Researcher: The target is an HU family DNA-binding protein from an unclassified Rhodanobacter: MDKQELIKAVQKVTGYNHEDVRRIASCVFDVVAEALAAGDAVTIRNFGQFTVREVSGRTTKDIGTGRLRWNTDSIVPVFRPSKPFKLLVREGWGTVKGRAGA

The starting antibody Fv, with each chain numbered sequentially, is: VH: EVQLQQSGTVLARPGASVKMSCKASGYTFTDYGIHWVKQRPGQGLEWIGTIDTYYGTASYNQKFKGKAKLTAVTSASTAYMEVSSLTNEDSAVYYCTRDDDDLGFALDYWGQGTSVTVSS VL: DVLMTQTPLSLPVSLGDQASISCRSSQSLPSYYNIYTFEWYLQKPGQSPKLLIYKASKLFSGVPDRFSGSGSGTDFTLKISRVEAEDLGVYYCFQNQKGYTFGGGTKLEIK

Modelled complex:
Amino acid sequence: MDKQELIKAVQKVTGYNHEDVRRIASCVFDVVAEALAAGDAVTIRNFGQFTVREVSGRTTKDIGTGRLRWNTDSIVPVFRPSKPFKLLVREGWGTVKGRAGA
Amino acid sequence: EVQLQQSGTVLARPGASVKMSCKASGYTFTDYGIHWVKQRPGQGLEWIGTIDTYYGTASYNQKFKGKAKLTAVTSASTAYMEVSSLTNEDSAVYYCTRDDDDLGFALDYWGQGTSVTVSS
Amino acid sequence: DVLMTQTPLSLPVSLGDQASISCRSSQSLPSYYNIYTFEWYLQKPGQSPKLLIYKASKLFSGVPDRFSGSGSGTDFTLKISRVEAEDLGVYYCFQNQKGYTFGGGTKLEIK
Repeated sequence: MDKQELIKAVQKVTGYNHEDVRRIASCVFDVVAEALAAGDAVTIRNFGQFTVREVSGRTTKDIGTGRLRWNTDSIVPVFRPSKPFKLLVREGWGTVKGRAGA
Repeated sequence: EVQLQQSGTVLARPGASVKMSCKASGYTFTDYGIHWVKQRPGQGLEWIGTIDTYYGTASYNQKFKGKAKLTAVTSASTAYMEVSSLTNEDSAVYYCTRDDDDLGFALDYWGQGTSVTVSS
Repeated sequence: DVLMTQTPLSLPVSLGDQASISCRSSQSLPSYYNIYTFEWYLQKPGQSPKLLIYKASKLFSGVPDRFSGSGSGTDFTLKISRVEAEDLGVYYCFQNQKGYTFGGGTKLEIK
């Protein structure tokens, strides 16, 4: 399922105008992205948190001076699922595997 | 490669109608909207309307309601615009272009244009 | 309805010059976290328009980095740090936040 299929699924569930759903859904992802870029987290109760993780810099030796230098730290966007969301997914897979085993 | 191929030049008389086509290739037609833009000789760009290629529903600039009609045939990956009750003021190049929601609905690829000339 | 006013109407330059084109909207365009649905297009003589800048400041694929876009609210600017012959043509701003509106165009031409 890609982004366009997700939008179409949301439209089918809600029954709203497809272009409006397309604009709203795209805007949700843009707001999350820009919020993280601005240093804000986005928390959705019972679903998870969009946040950033810092990757530690490495020390390297400057060839010209022999002095140690810090490399620039990296900021990586991450999603941390909530406990209720993890349980929902695990329970759904119980049914999927049960069908295959039965 | 994304391409929008438009139908050829039209010479028409006042009062007639013209229906032009815009055939999309190189992408999933129903994932992007199609917009139509008018440009009179030596003039700027004017937005006409857009069509939702998944459902076939159109929205129009108020100026073009009743003048332009937008449709799409999903199985042919083709959008159409019909301009009715032609006058000299409808003589223009008409572009189709697609919007891309990853680009803030920017018009990222354009057809080559269809020239319409209305003469008595 | 949102009107887009471009200045200047014509901008004569020498190759290698810096160029600056302004676009002003009649209403403030909403922004949060710098999310704009605002673009710049170039139309070369005899050609279709081509996208240059989207979301006010982001370069479209294949557009050289001598182009830059900035602005917010009512005032938006396109800059070319060093004009080349391939940059000549008519530039249009476009907003799609409140309806769909092109600016009147700015012709970039050689002195």

Modeller: All structures and binding changes here are computed predictions for each variant, not measurements.

Researcher: The first variant combines VH Asp100Trp, Asp101Trp and Asp102Trp. Asp100 has no stable contact. Asp101 forms salt bridges with target Lys3 and Arg22 and hydrogen bonds with Gln4 and Ser26, while Asp102 also pairs with Lys3. Would these mutations disrupt binding?

Modeller: Yes, predicted binding is severely disrupted, and no reliable pose emerges. Replacing acids with bulky rings beside positive target residues probably costs both charge pairing and fit, though no single mutation can be blamed.

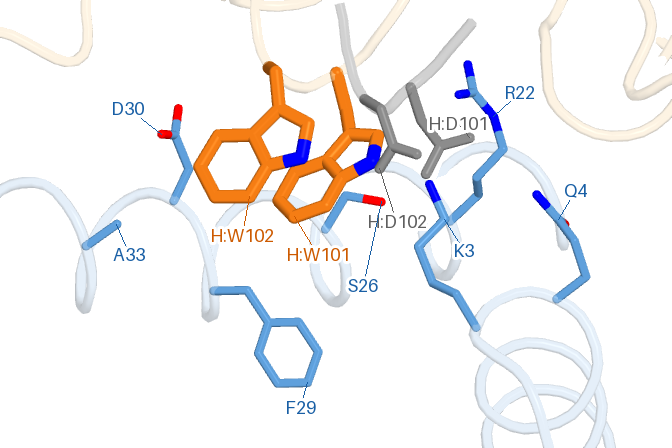
VH Asp101Trp and Asp102Trp near target Lys3, Gln4, Arg22 and Ser26, with old side chains gray, new ones orange and target residues blue. The close-ups each come from a single predicted structure, whose polar contacts are dashed; only those that persist from model to model count as bonds in the text.

Researcher: VH Phe105 rests against target Arg22, Arg23 and Ser26. Would Phe105Asp bind better or worse than the starting design?

Modeller: Far worse, by prediction, and its placement is uncertain. An acid looks suited to two arginines, but their long side chains also offer a packing surface, which a ring probably uses better.

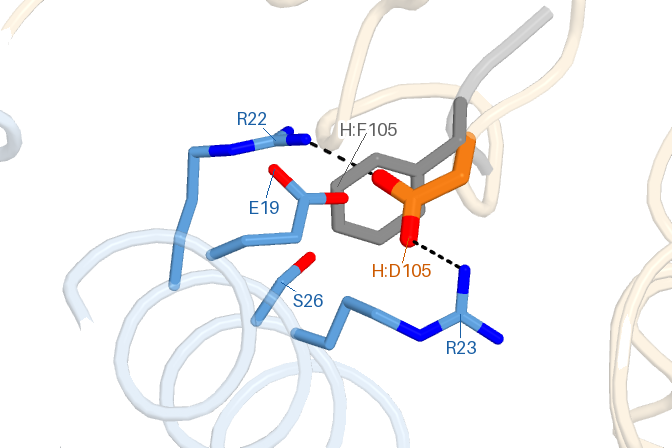
VH Phe105Asp with target Glu19, Arg22, Arg23 and Ser26.

Researcher: Next come VH Tyr32Asp, VH Tyr54Ile and VL Tyr33Trp. Tyr32 grazes target Arg22, and Tyr54 lies against Lys8 and His18. Tyr33 covers target Glu34, Ala35, Ala38 and Asp40, hydrogen bonding to the last. Would the set be expected to raise or lower binding?

Modeller: Lower it sharply, most likely. There is no dependable pose to inspect. Disturbing two aromatic contact patches may be responsible, but the three effects can't be separated.

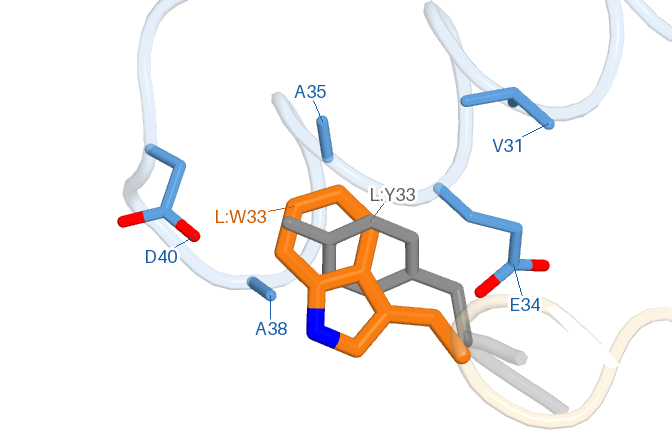
VL Tyr33Trp with target Val31, Glu34, Ala35, Ala38 and Asp40.

Researcher: VL Thr37 makes no consistent contact with the target. Does Thr37Phe strengthen or weaken the complex?

Modeller: It strengthens the modelled complex, making this the best design so far. The ring brushes target Arg23 and Asp30, and VL Asn96 gains a hydrogen bond to Arg23. It may fill spare room and help position that arginine.

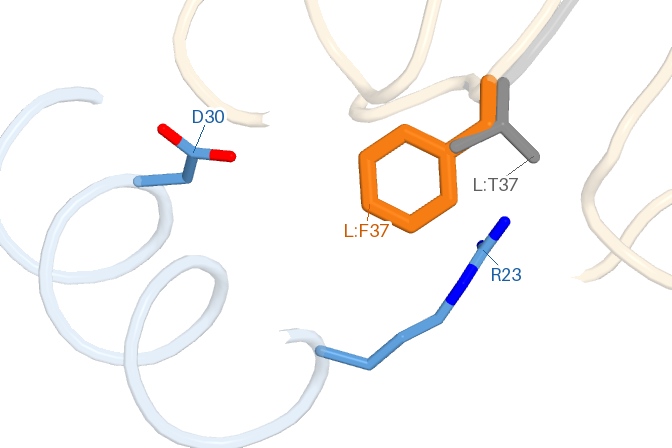
VL Thr37Phe with target Arg23 and Asp30.

Researcher: With VL Phe37 carried forward, VH Asp100 just reaches target Arg22. Does Asp100Tyr improve binding?

Modeller: No, the prediction is roughly neutral, so Asp100 stays. The tyrosine finds no lasting contact, although VH Tyr32 now leans on target Gln4. Position 100 seems to contribute little directly.

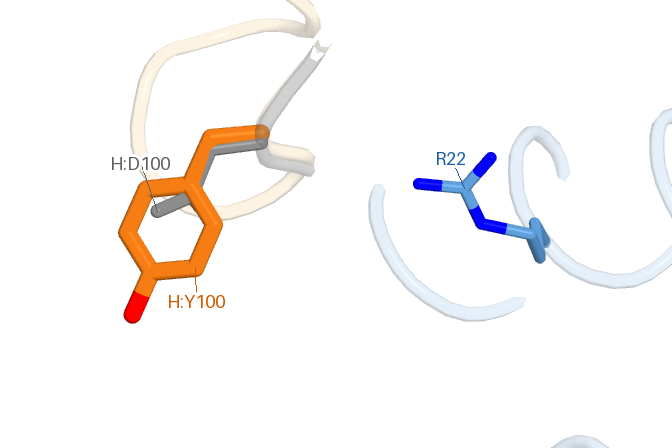
VH Asp100Tyr with target Arg22.

Researcher: VL Tyr33 still spans target Glu34, Ala35, Ala38 and Asp40. Would Tyr33Ser disrupt binding?

Modeller: Yes, predicted binding weakens. Serine touches and hydrogen bonds to target Glu34, and VL Tyr32 picks up target Val31, but the contacts with both alanines and Asp40 disappear. Serine is probably too short to cover this patch.

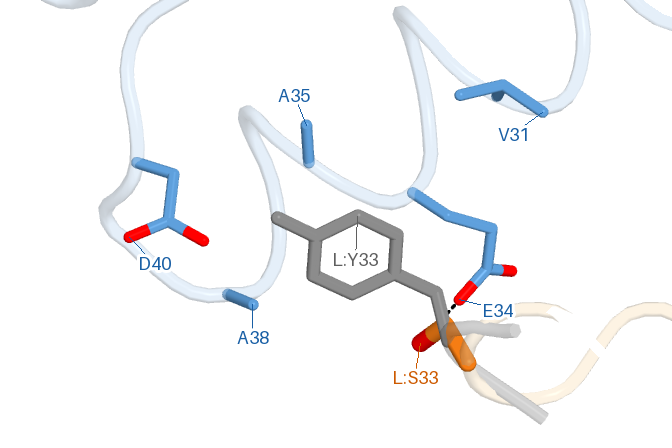
VL Tyr33Ser with target Val31, Glu34, Ala35, Ala38 and Asp40.

Researcher: VH Phe105Glu puts a longer acid where the ring meets target Arg22, Arg23 and Ser26. Would it bind better or worse than the best design so far?

Modeller: Much worse in the prediction, with no trustworthy pose. Extra reach apparently can't substitute for the ring's broad, nonpolar face.

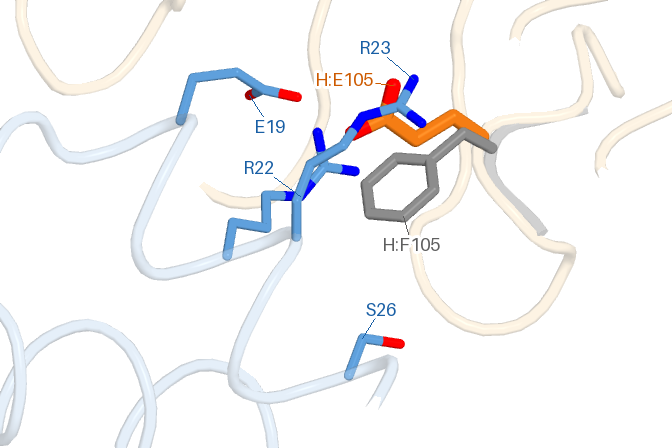
VH Phe105Glu, laid onto the earlier design's pose, with target Glu19, Arg22, Arg23 and Ser26.

Researcher: VH Thr30 hydrogen bonds to target Lys8. Would Thr30Tyr be expected to raise or lower binding?

Modeller: Lower it, most likely. Tyrosine lies against Lys8 without that bond, and VL Asn96 loses a hydrogen bond to target Arg23. This suggests that Lys8 benefits more from a polar partner at this position than from added bulk.

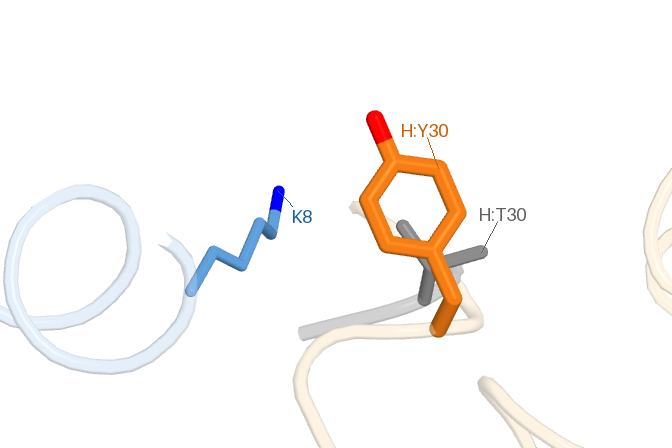
VH Thr30Tyr with target Lys8.

Researcher: VL Ile35 nestles against target Asp30, Val31 and Glu34. Does Ile35Gly strengthen or weaken the complex?

Modeller: It greatly weakens the computed complex. Glycine only skims Glu34, and a new contact between VL Tyr32 and target Val31 doesn't compensate. Lost packing on the helix is the likely cause, and glycine may also loosen the binder's loop.

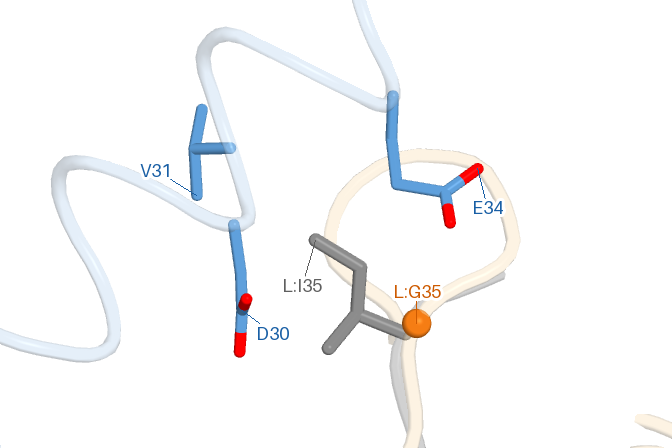
VL Ile35Gly with target Asp30, Val31 and Glu34.

Researcher: Now take VH Tyr32Arg, Asp101Glu and Phe105Trp together. On the target, Tyr32 brushes Arg22; Asp101 engages Lys3, Gln4, Arg22 and Ser26; and Phe105 covers Arg22, Arg23 and Ser26. Does this improve binding?

Modeller: No, it makes predicted binding far worse and leaves the pose unresolved. Two mutations preserve chemistry but add size, which could crowd the site, while the new arginine could repel target Arg22. Any of them might be responsible.

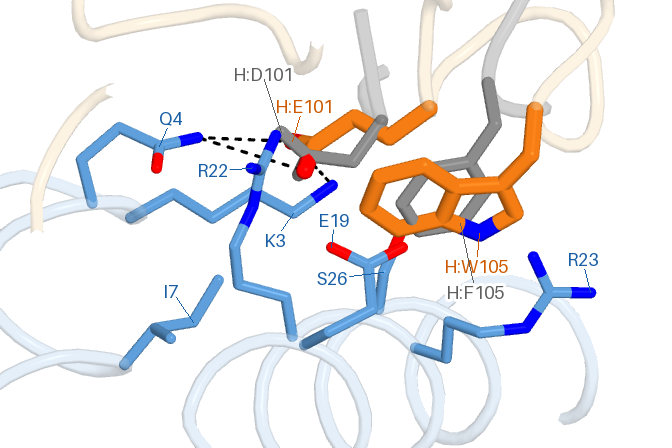
VH Asp101Glu and Phe105Trp with target Lys3, Gln4, Arg22, Arg23 and Ser26.

Researcher: VH Tyr55 sits against target Gln11 and His18 and hydrogen bonds to Gln11. Would Tyr55Arg disrupt binding?

Modeller: No, it enhances predicted binding and joins VL Phe37 in the best design so far. Arginine keeps the His18 packing and gives up Gln11, so the contacts don't explain the gain.

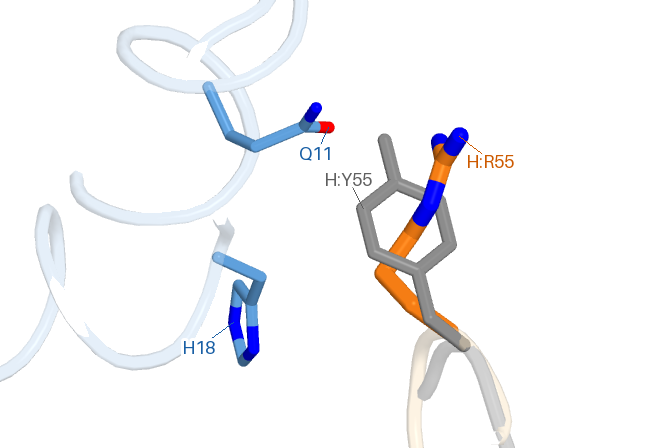
VH Tyr55Arg with target Gln11 and His18.

Researcher: In this new background, VH Phe105 still meets target Arg22, Arg23 and Ser26. Would Phe105Glu bind better or worse here?

Modeller: Far worse again, as modelled. Glutamate contacts target Arg23 and forms a salt bridge with it, but sits near the target's negative Glu19, while VH Asp101 loses its bridge to target Lys3. Repulsion and lost contacts probably outweigh the new charge pair.

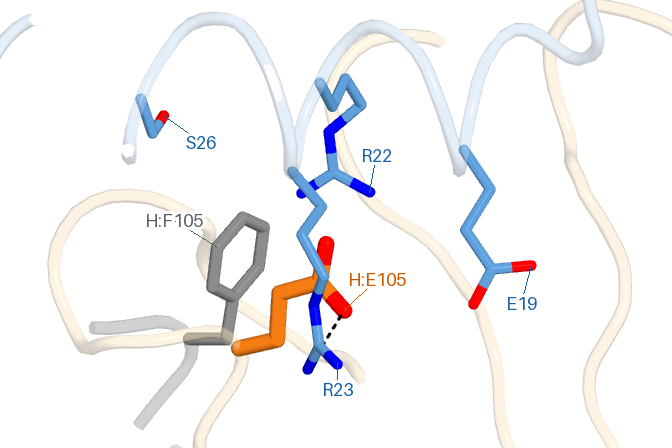
VH Phe105Glu with target Glu19, Arg22, Arg23 and Ser26.

Researcher: Consider VH Thr30Asp, VH Arg55Thr and VL Ile35Leu. On the target, Thr30 hydrogen bonds to Lys8, Arg55 rests on His18, and Ile35 contacts Asp30, Val31 and Glu34. Would these be expected to raise or lower binding?

Modeller: Raise it, most likely, and all three are carried forward. VH Asp30 makes a salt bridge and a backbone hydrogen bond with target Lys8. VH Thr55 retains target His18, and VL Leu35 keeps target Asp30 and Glu34 but loses Val31.

Elsewhere, VL Phe37 settles against target Cys27 and VL Lys58 pairs with target Glu34, although VH Asp31 now lies near the like-charged target Asp2. The new salt bridges plausibly help, but no mutation can be credited alone.

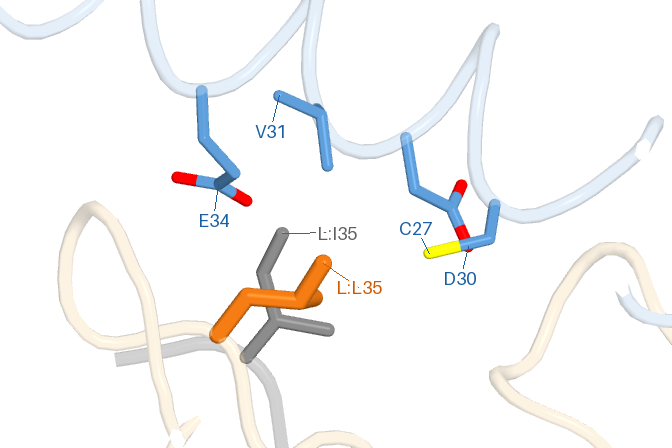
VL Ile35Leu with target Cys27, Asp30, Val31 and Glu34.

Researcher: VH Tyr54 lies against target Lys8 and His18. Does Tyr54Asp strengthen or weaken the complex?

Modeller: It weakens the predicted complex severely. Aspartate keeps only His18. VH Asp30 loses its backbone bond to target Lys8, and VH Thr55 leaves His18. VH Asp31 gains a backbone hydrogen bond with target Arg22 and escapes target Asp2, without rescuing the result. The ring probably supports its neighbours as well as making its own contacts.

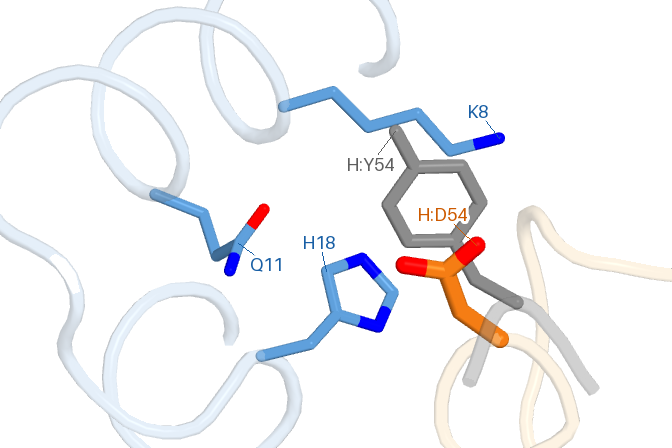
VH Tyr54Asp with target Lys8, Gln11 and His18.

Researcher: What about VH Asp30Glu, Asp31Asn and Asp100Asn? Asp30 and Asp31 both pair with target Lys8, Asp31 also touches target Gln4 and lies near Asp2, and Asp100 grazes target Arg22. Does this improve binding?

Modeller: No, it's predicted to be roughly neutral and isn't kept. VH Glu30 retains the Lys8 salt bridge without the backbone bond. VH Asn31 still touches Gln4, hydrogen bonds to Lys8 and removes the like charge near Asp2, while VH Asn100 still grazes Arg22. Small gains and losses may cancel.

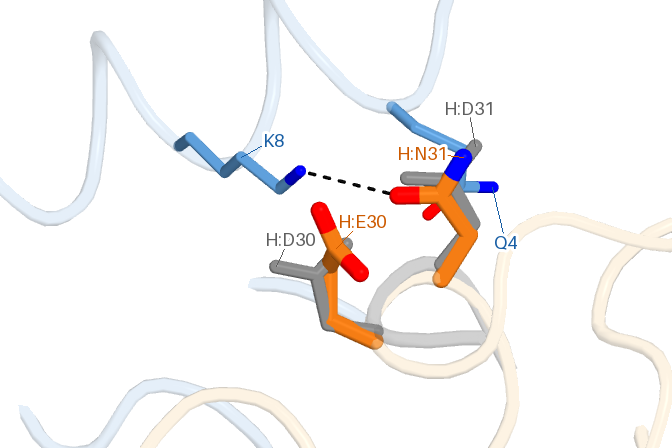
VH Asp30Glu and Asp31Asn with target Gln4 and Lys8.

Researcher: Which design is best overall?

Modeller: The one carrying VH Thr30Asp and Tyr55Thr with VL Ile35Leu and Thr37Phe. It is predicted to bind far better than the start, with a confidently modelled interface: VH: EVQLQQSGTVLARPGASVKMSCKASGYTFDDYGIHWVKQRPGQGLEWIGTIDTYTGTASYNQKFKGKAKLTAVTSASTAYMEVSSLTNEDSAVYYCTRDDDDLGFALDYWGQGTSVTVSS VL: DVLMTQTPLSLPVSLGDQASISCRSSQSLPSYYNLYFFEWYLQKPGQSPKLLIYKASKLFSGVPDRFSGSGSGTDFTLKISRVEAEDLGVYYCFQNQKGYTFGGGTKLEIK

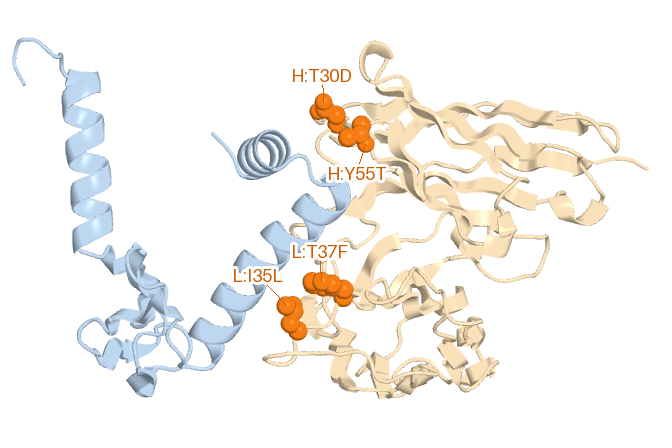
The whole final complex, with the target pale blue, the binder pale orange and side chains that differ from the start as orange spheres.

Researcher: What does this target want from a binder?

Modeller: The predictions favor acids facing its basic residues: VH Asp30 at target Lys8, and VH Asp99, Asp101 and Asp102 around target Lys3 and Arg22. VL Lys55 and Lys58 complement target Asp30 and Glu34, while VH Asp52 and VL Asn96 hydrogen bond to target His18 and Arg23, respectively. These roles rest mainly on modelled contacts.

Single mutations support keeping rings at VH Tyr54, VH Phe105, VL Tyr33 and VL Phe37, and a sizeable nonpolar side chain at VL 35. VH 55 and VH 100 appear more tolerant.

The predictions argue against shrinking VL 33 or 35, putting tyrosine at VH 30, or enlarging several residues around VH 101 at once. Above all, they disfavor trading the rings at VH 54 and 105 for acids, even with a positive target residue close by.